Designing a minibinder against a DUF600 family protein

The target is a DUF600 family protein from Enterobacterales.

Target sequence: MSLDDKIYAEIGQLLFNAAPDDAKKIIMDAQLSLDGNCCQFKYNYINDSNDKHWFLPEDGLTDHKLRELLVSLRQFFVENIHSEQPPHWSGCIVTVDVEKMKLNVDFKYED

Starting binder sequence: SISEGNPPELVEKVLDFIEETRQPGDAKAAMIVDADGDTYAVALSQIEADDPDEEKYILKITNLDTGEVRVYVLIYPRIPRN

Modelled complex:
């Protein structure tokens, strides 16, 4: 398993553990500062009735682990993807489909 | 107030976070690592205000290195949308 696959798996597990039990989709919208020392999160889930609700993890440890994983992921891109783009990705939207056990990541770039 | 008992660097970043986050019916979190490597978890969520011209929030700041938790009630004027 490649390093980035391990990072994605850990992100998915943290989100699954933090979300309410009736979540069928989990959405994390994260914004990571250039130096990695600040990370902002917005968490939502979609329940069995297709209603979208916000949630917050029970404690800050989840947010801390997620920030560390995002820092590591961005460093992986720097080392392995030939980061020719002047800005590194500034954040991402992670979607976990609980029923299909699939994770999708859409990266955000800022000027 | 948030300024009392919190390091100036943390206060600056928390205030910026609040300004970027204030949206009705929503909640956001942040992780902040200061220059000394101290790690703070910040959570902001909106709660119902008694006064319809106000927005009311709970701000929770946890120092993950010490376990200290500080909770603030923030009240702001509501910006009319109509």
């Amino acid at each position: 398993m490649s390093l980035d696959d391990k990072i994605y798996a850990e992100i998915g597990q943290l989100l699954f553990n933090a979300a309410p039990d009736d979540a069928k989709k989990i959405i994390m919208d994260a914004q990571l500062s250039l130096d990695g020392n600040c990370c902002q999160f917005k968490y939502n889930y979609i329940n069995d009735s297709n209603d979208k609700h916000w949630f917050l993890p029970e404690d800050g440890l989840t947010d801390h682990k997620l920030r560390e994983l995002l820092v590591s992921l961005r460093q992986f891109f720097v080392e392995n993807i030939h980061s020719e783009q002047p800005p590194h990705w500034s954040g991402c939207i992670v979607t976990v489909d609980v029923e299909k056990m699939k994770l999708n990541v859409d990266f955000k770039y800022e000027d | 107030s948030i300024s009392e008992g919190n390091p100036p660097e943390l206060v600056e970043k928390v205030l910026d976070f609040i300004e970027e986050t204030r949206q009705p019916g929503d909640a956001k979190a942040a992780m902040i690592v200061d220059a000394d490597g101290d790690t703070y978890a910040v959570a902001l969520s909106q709660i119902e205000a008694d006064d319809p011209d106000e927005e009311k929030y709970i701000l929770k700041i946890t120092n993950l290195d010490t376990g200290e938790v500080r909770v603030y009630v923030l009240i702001y004027p509501r910006i009319p949308r109509n």

Every structure and binding effect described here is a computer prediction, not a measurement.

What happens when the binder takes Gly25Trp in a loop and Ala43Tyr on its second strand? Predicted affinity holds steady, so the starting design remains the current lead. Trp25, like the glycine, only grazes target Trp54. Where Ala43 brushed target Leu56, Tyr43 lies against it and hydrogen-bonds to target Asp63 and the backbone of Glu58 and Gly60. Extra contacts need not make a better design.

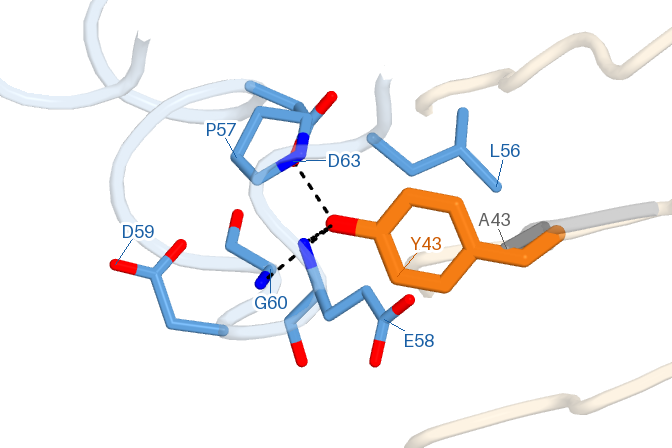
Ala43Tyr near target Leu56, Glu58, Gly60 and Asp63, with the old side chain gray, the new one orange and target residues blue. Dashes in these pictures mark polar contacts in a single prediction; the text follows the consensus of the predictions, so the two can differ.

What about Lys13Asn and Glu20Gln in the first helix, with Ala30Leu on the first strand? This trial scores level with the lead and is set aside. Asn13 loses the lysine's contact with target Cys38, and Leu30 touches target Gln40 more lightly than alanine did. Gln20 keeps the hydrogen bond to Gln40, which apparently needs no charge.

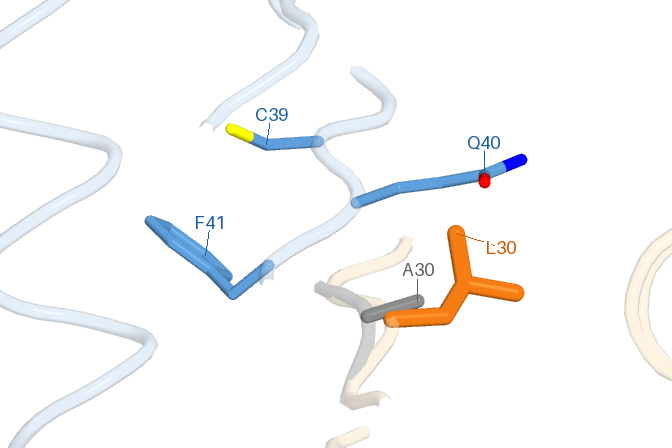
Ala30Leu beside target Cys39, Gln40 and Phe41.

How do Glu20Asp, the loop swap Ala27Gly and Ala43Thr fare? They make little difference in silico, and the lead stands. The shorter Asp20 loses the hydrogen bond to target Gln40, and Gly27 loosens contact with target Trp54 and Leu56. Perhaps in compensation, Thr43 settles against Leu56 and the backbone of binder Gly25 hydrogen-bonds to Trp54.

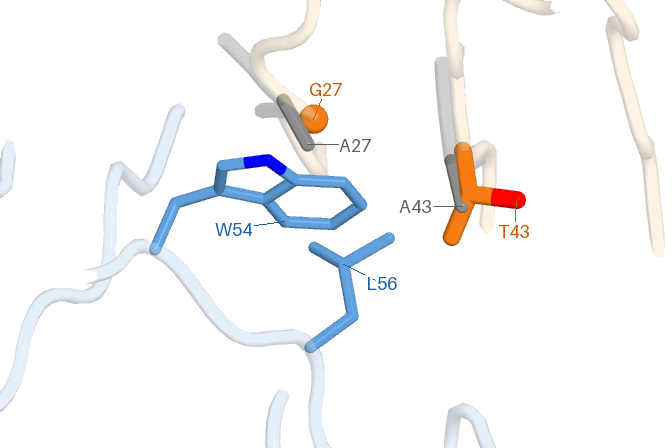
Ala27Gly and Ala43Thr with target Trp54 and Leu56.

What follows from Lys60Gly on the third strand and Leu64Tyr in a loop? The pair is expected to reduce affinity sharply. In the lead, binder Lys60 skims target Glu58, while Leu64 rests against Gly60 and His64 of a target helix. The variant cannot be placed reliably, so no new contacts explain the loss.

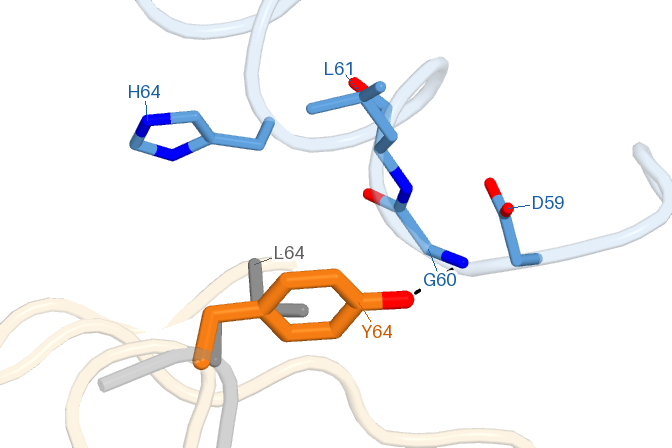
Leu64Tyr near target Gly60, Leu61 and His64.

And Asp26Phe in a loop, with Met31Arg on the first strand? By the model, this design is far less likely to bind, and its placement is uncertain. Phenylalanine cannot keep the salt bridge from binder Asp26 to target Lys42. Met31 lay against target Asp63, His64 and Arg67, where a positive charge may be hard to bury. Either swap could be responsible.

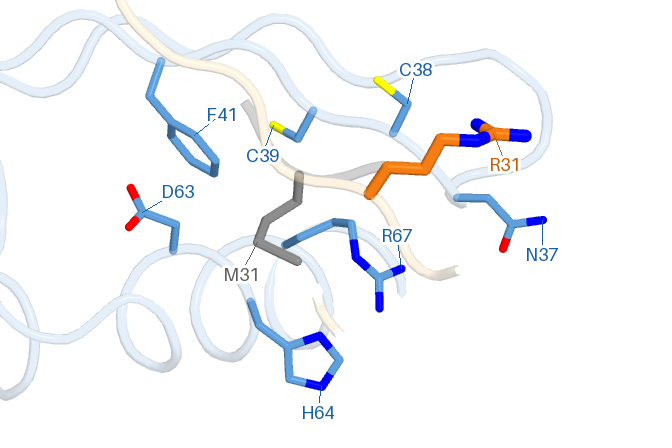
Met31Arg among target Cys39, Asp63, His64 and Arg67.

What do Lys13Leu and the second-strand swap Ala41Tyr do? Together they score below the lead. Position 13 moves from target Cys38 to Gln40. Ala41 sat against target Gly60, whereas tyrosine also reaches Asp59 and Asp63, and binder Asp26 loses some contact with target Lys42. A helix surface at a glycine allows close approach and may suit a small partner.

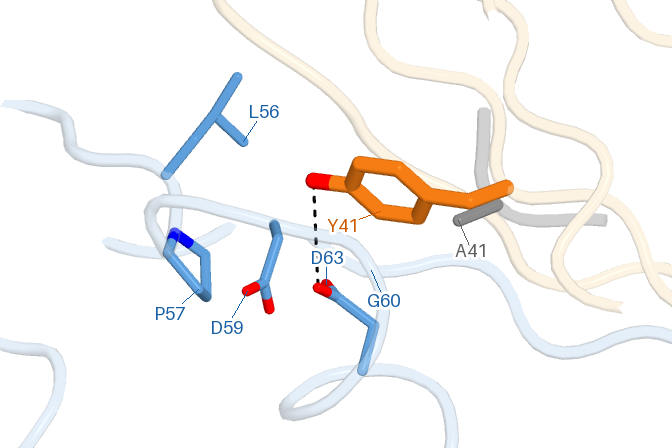
Ala41Tyr with target Asp59, Gly60 and Asp63.

What if Lys13Gly and Leu64Gly remove two side chains? The design underperforms severely in silico, with no dependable arrangement on the target. The side chains that met target Cys38, Gly60 and His64 are gone, and glycine may also loosen the binder's helix.

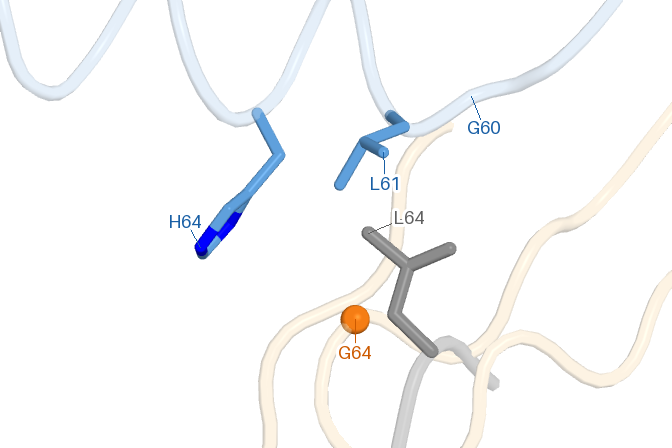
Leu64Gly near target Gly60, Leu61 and His64.

How does the binder respond to Ala30Leu and Val33Glu on the first strand, plus Leu64Phe? These swaps are expected to reduce affinity. Glu33 keeps valine's backbone hydrogen bond to target Asn37 and adds a salt bridge to target Arg67. Leu30 still meets target Gln40, and Phe64 adds target Leu61 to the leucine's partners. The contacts do not explain the decline.

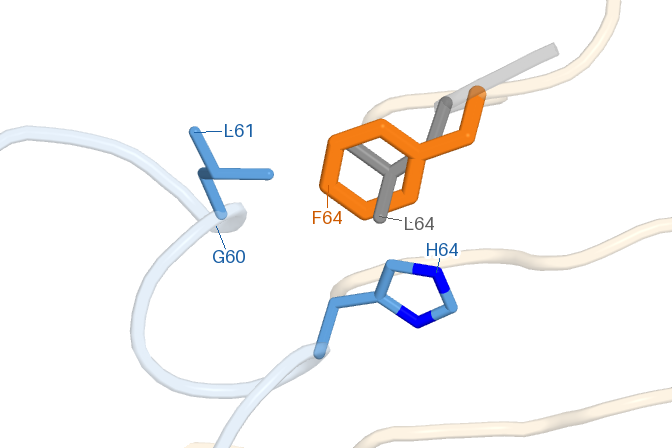
Leu64Phe beside target Gly60, Leu61 and His64.

What comes of Ala27Tyr with Val33Gln? The design scores about even with the lead, which stays. The binder sits differently, however: position 27 leaves target Trp54 and Leu56, position 33 leaves target Asn37, and neither finds a steady partner. Similar outcomes can hide different interfaces.

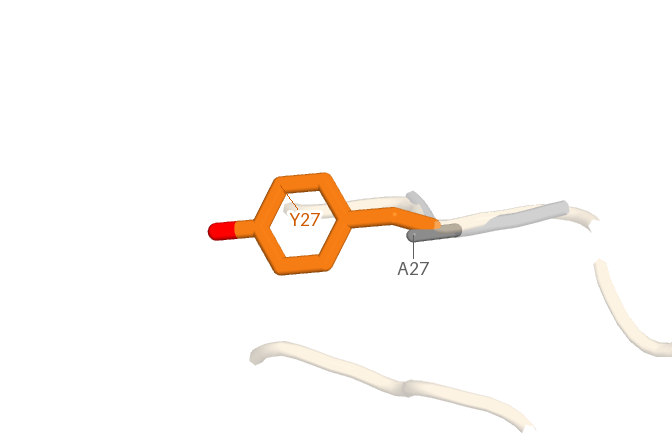
Ala27Tyr, with the old binder laid onto the new pose and no target residue close enough to draw.

Where does Gln23Glu in the first helix, joined by Asp26Trp and Met31Arg, leave the design? It scores far below the current lead, and its position on the target is unclear. Binder Gln23 only brushed target Lys42, but Asp26 formed a salt bridge with it that tryptophan cannot make. Arginine again replaces the methionine that lay beside target Arg67, where like charges may repel. Both trials that change positions 26 and 31 together fare badly, without showing which matters more.

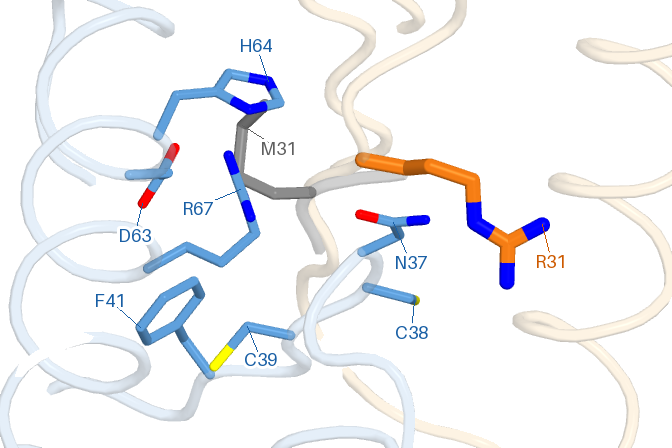
Met31Arg near target Cys39, Asp63, His64 and Arg67.

What is the effect of Ala27Gly with the first-strand swaps Lys28Met and Val33Asn? The trio underperforms in silico. Met28 keeps the lysine's contact with target Lys42 and adds Phe41, while Asn33 holds target Asn37 much as valine did. Gly27 again draws back from target Trp54 and Leu56 as binder Gly25 bonds to Trp54. That glycine was tolerated in other company, so the contacts offer no clear cause.

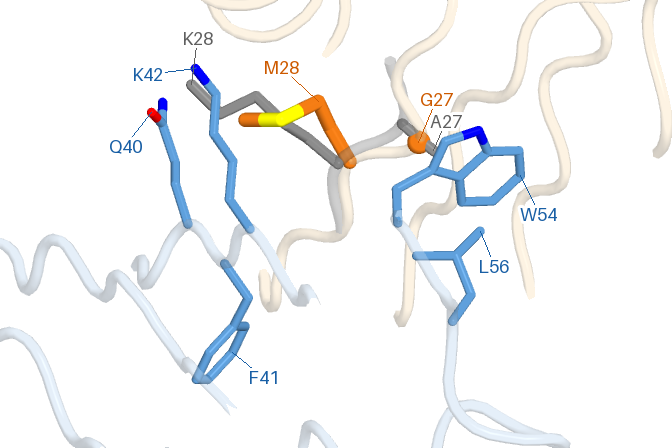
Lys28Met and Ala27Gly with target Phe41, Lys42, Trp54 and Leu56.

What about two methionines, Ala27Met and Lys60Met? By the model, this variant is less likely to bind. Again the binder sits differently. Met27 loses alanine's contacts with target Trp54 and Leu56, while Met60 trades a faint touch on target Glu58 for contact with target Gly60 and Asp63. Both larger residues tried at binder position 27 accompany a changed pose, suggesting limited room there.

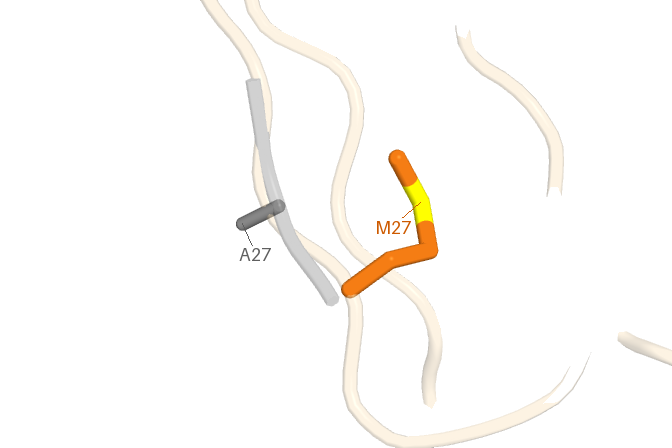
Ala27Met, with the old binder laid onto the new pose and no target residue near enough to draw.

How do Lys28Val and Leu64Tyr work together? They are expected to reduce affinity. Val28 still meets target Lys42. Tyr64 keeps target His64 but exchanges Gly60 for Leu61, and binder Ala41 loses Gly60 too. Every design with an aromatic ring at binder position 64 has fallen behind, so leucine may fit this helix better, though no trial isolates it.

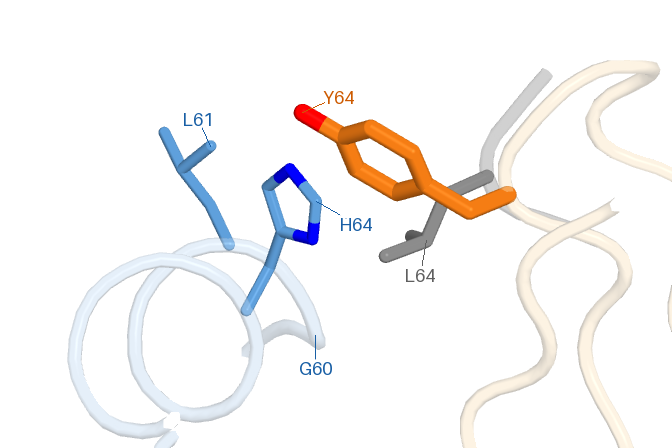
Leu64Tyr beside target Gly60, Leu61 and His64.

What about Ser45Thr on the second strand and Tyr76Phe on the fourth? Predicted affinity is essentially unchanged, and the starting design is still the current lead. Threonine, another small hydroxyl residue, rests against target Trp54 as serine did. Neither ring at position 76 makes lasting contact with the target.

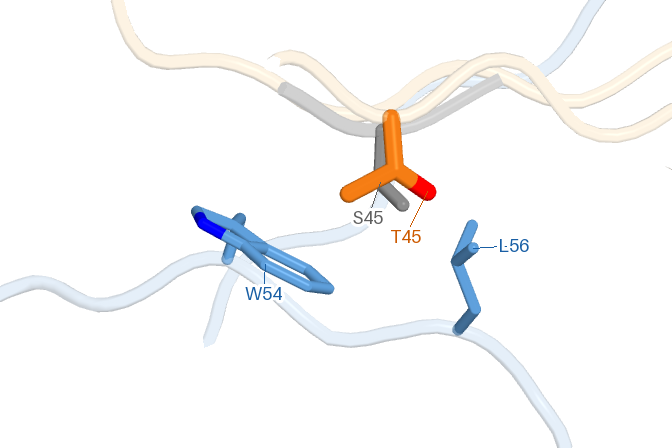
Ser45Thr near target Trp54 and Leu56.

What happens with Lys13Glu and Phe17Asp in the first helix, plus Val33Phe? This design outperforms the start in silico and becomes the current lead. The binder shifts on the target. Phe33 lies against target Cys38, giving up valine's backbone bond to Asn37, and Glu13 leaves Cys38 to graze Gln40. Position 17 moves from target Gln40 to Lys42, a plausible neighbour for an acid. Binder Asp26 loses Lys42 and Ala27 loses Leu56, but binder Lys28 now lies along target Trp54, Phe55 and Leu56. The gain may come from this new seating as a whole.

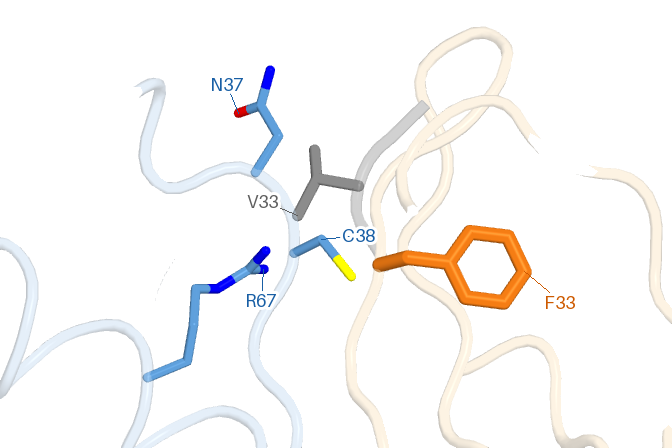
Val33Phe with target Asn37, Cys38 and Arg67.

What if Asp17Phe and Phe33Val are combined with Gln46Leu on the second strand? The result is far less likely to bind than the current lead, by the model. The binder slides back toward its starting arrangement: Val33 leaves target Cys38 and bonds to the backbone of Asn37, Phe17 returns from target Lys42 to Gln40, and binder Lys28 loses target Trp54, Phe55 and Leu56. Position 46 has no steady partner before or after, which points to the two reversals as the likelier cause.

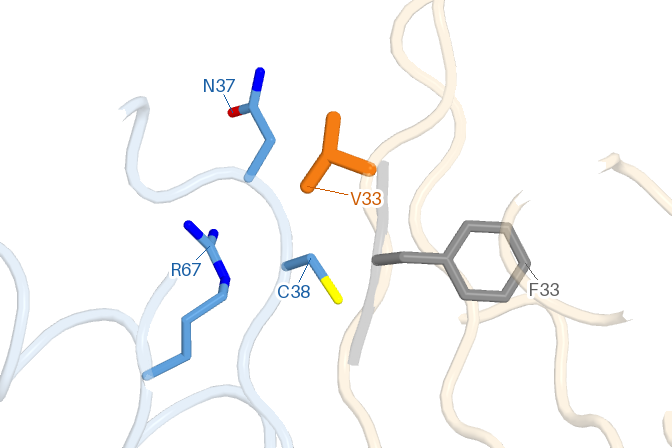
Phe33Val near target Asn37, Cys38 and Arg67.

How does the lead respond to Phe33Ala, with Val73Thr on the fourth strand? The pair is expected to enhance affinity, and both swaps are carried forward. Ala33 still meets target Cys38, so that contact needs no ring. Binder Asp34 gains target Asn37, perhaps because it has more room, while binder Leu64 loses target Gly60. Position 73 stays off the interface, although an indirect effect cannot be excluded.

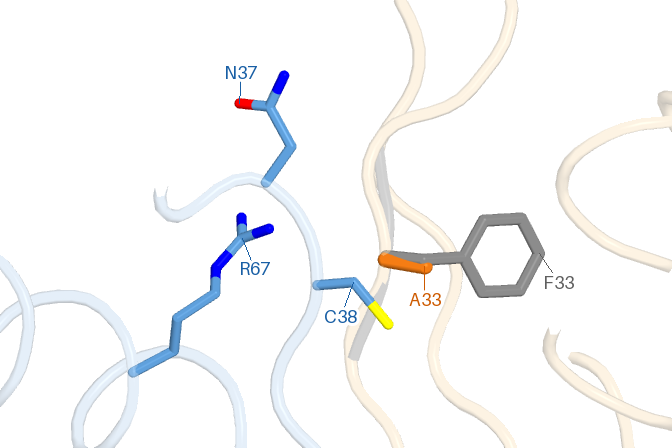
Phe33Ala beside target Asn37, Cys38 and Arg67.

And Glu13Lys with Asp17Phe, which restore the helix's original sequence? This trial scores above the current lead and replaces it. In the preceding lead, Glu13 lay against target Cys38 and Asp17 against Gln40. Now Lys13 only skims Asn37 and Cys38, while Phe17 offers Gln40 a broad ring. Binder Thr21 and Ala33 ease away from target Lys42 and Cys38, respectively, but binder Glu20 regains its hydrogen bond to Gln40 and Asp26 its salt bridge to Lys42. These polar links may account for the gain.

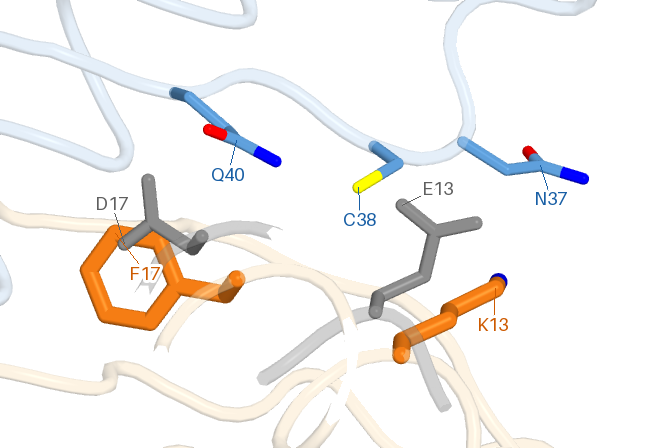
Glu13Lys and Asp17Phe with target Asn37, Cys38 and Gln40.

What do Lys13Ile and Ala33Val bring? They underperform badly in silico, and the lead stands. Ile13 loses the lysine's light touch on target Asn37 and Cys38. Where alanine only grazed those residues, Val33 bonds to the backbone of Asn37, and the binder shifts again. Binder Ala29 pairs with target Phe41 as at the start, and Lys28 leaves target Trp54 and Phe55 for Lys42. Both returns to valine coincide with the old pairing and a large loss, suggesting that valine favors the poorer alignment.

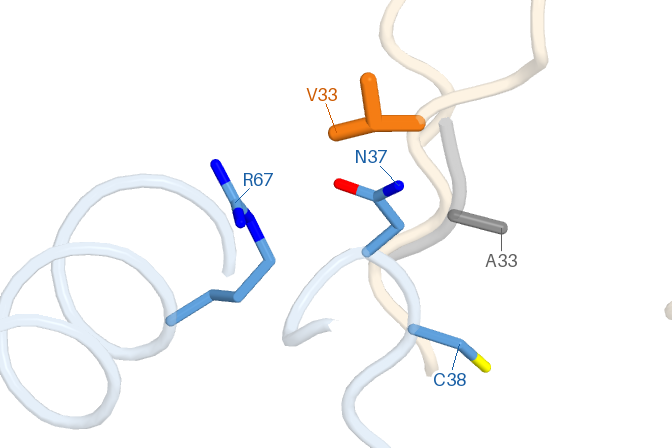
Ala33Val near target Asn37, Cys38 and Arg67.

The best design overall is the lead reached with Glu13Lys and Asp17Phe. It differs from the start only by Val33Ala and Val73Thr, yet scores far above it, with a confidently predicted interface.

Final binder sequence: SISEGNPPELVEKVLDFIEETRQPGDAKAAMIADADGDTYAVALSQIEADDPDEEKYILKITNLDTGEVRVYTLIYPRIPRN

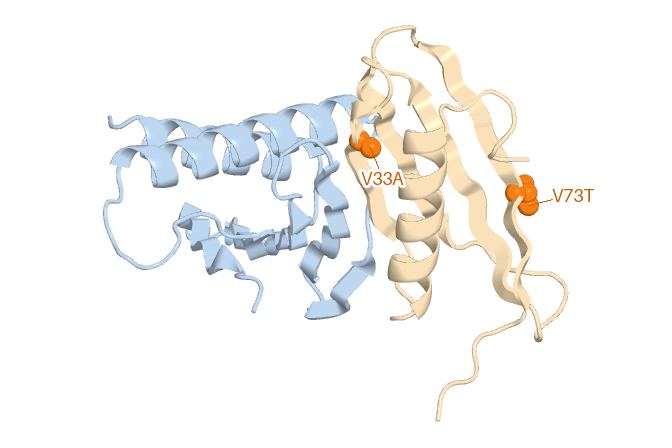
The whole final complex, with the target pale blue, the binder pale orange and the side chains that differ from the start as orange spheres.

What does this target want from a binder? The predictions favor a first strand whose backbone pairs Ala30, Ile32 and Asp34 with target Phe41, Cys39 and Asn37. That is one residue along from the starting design, which uses positions 29, 31 and 33. In this alignment, nonpolar Ile32 lies against target Asp63, His64 and Arg67, Met31 covers target Cys38 and Gln40, and acidic Asp34 forms a salt bridge with Arg67. Alanine at binder position 33 appears to permit this arrangement.

Around that strand, the predictions favor an aromatic Phe17 and a hydrogen-bonding Glu20 at target Gln40, an acidic Asp26 at target Lys42, a small Ala27 at target Trp54, and the long side chain of Lys28 along target Trp54 to Leu56. On the target helix, small Ala41 meets Gly60, while Thr39 and aliphatic Leu64 meet His64. The clearest thing to avoid is valine at binder position 33. The predictions also discourage bulk at 27 or 41, glycine or a ring at 64, and an aromatic residue at 26 paired with arginine at 31, though these were tried only in combination and on the starting design.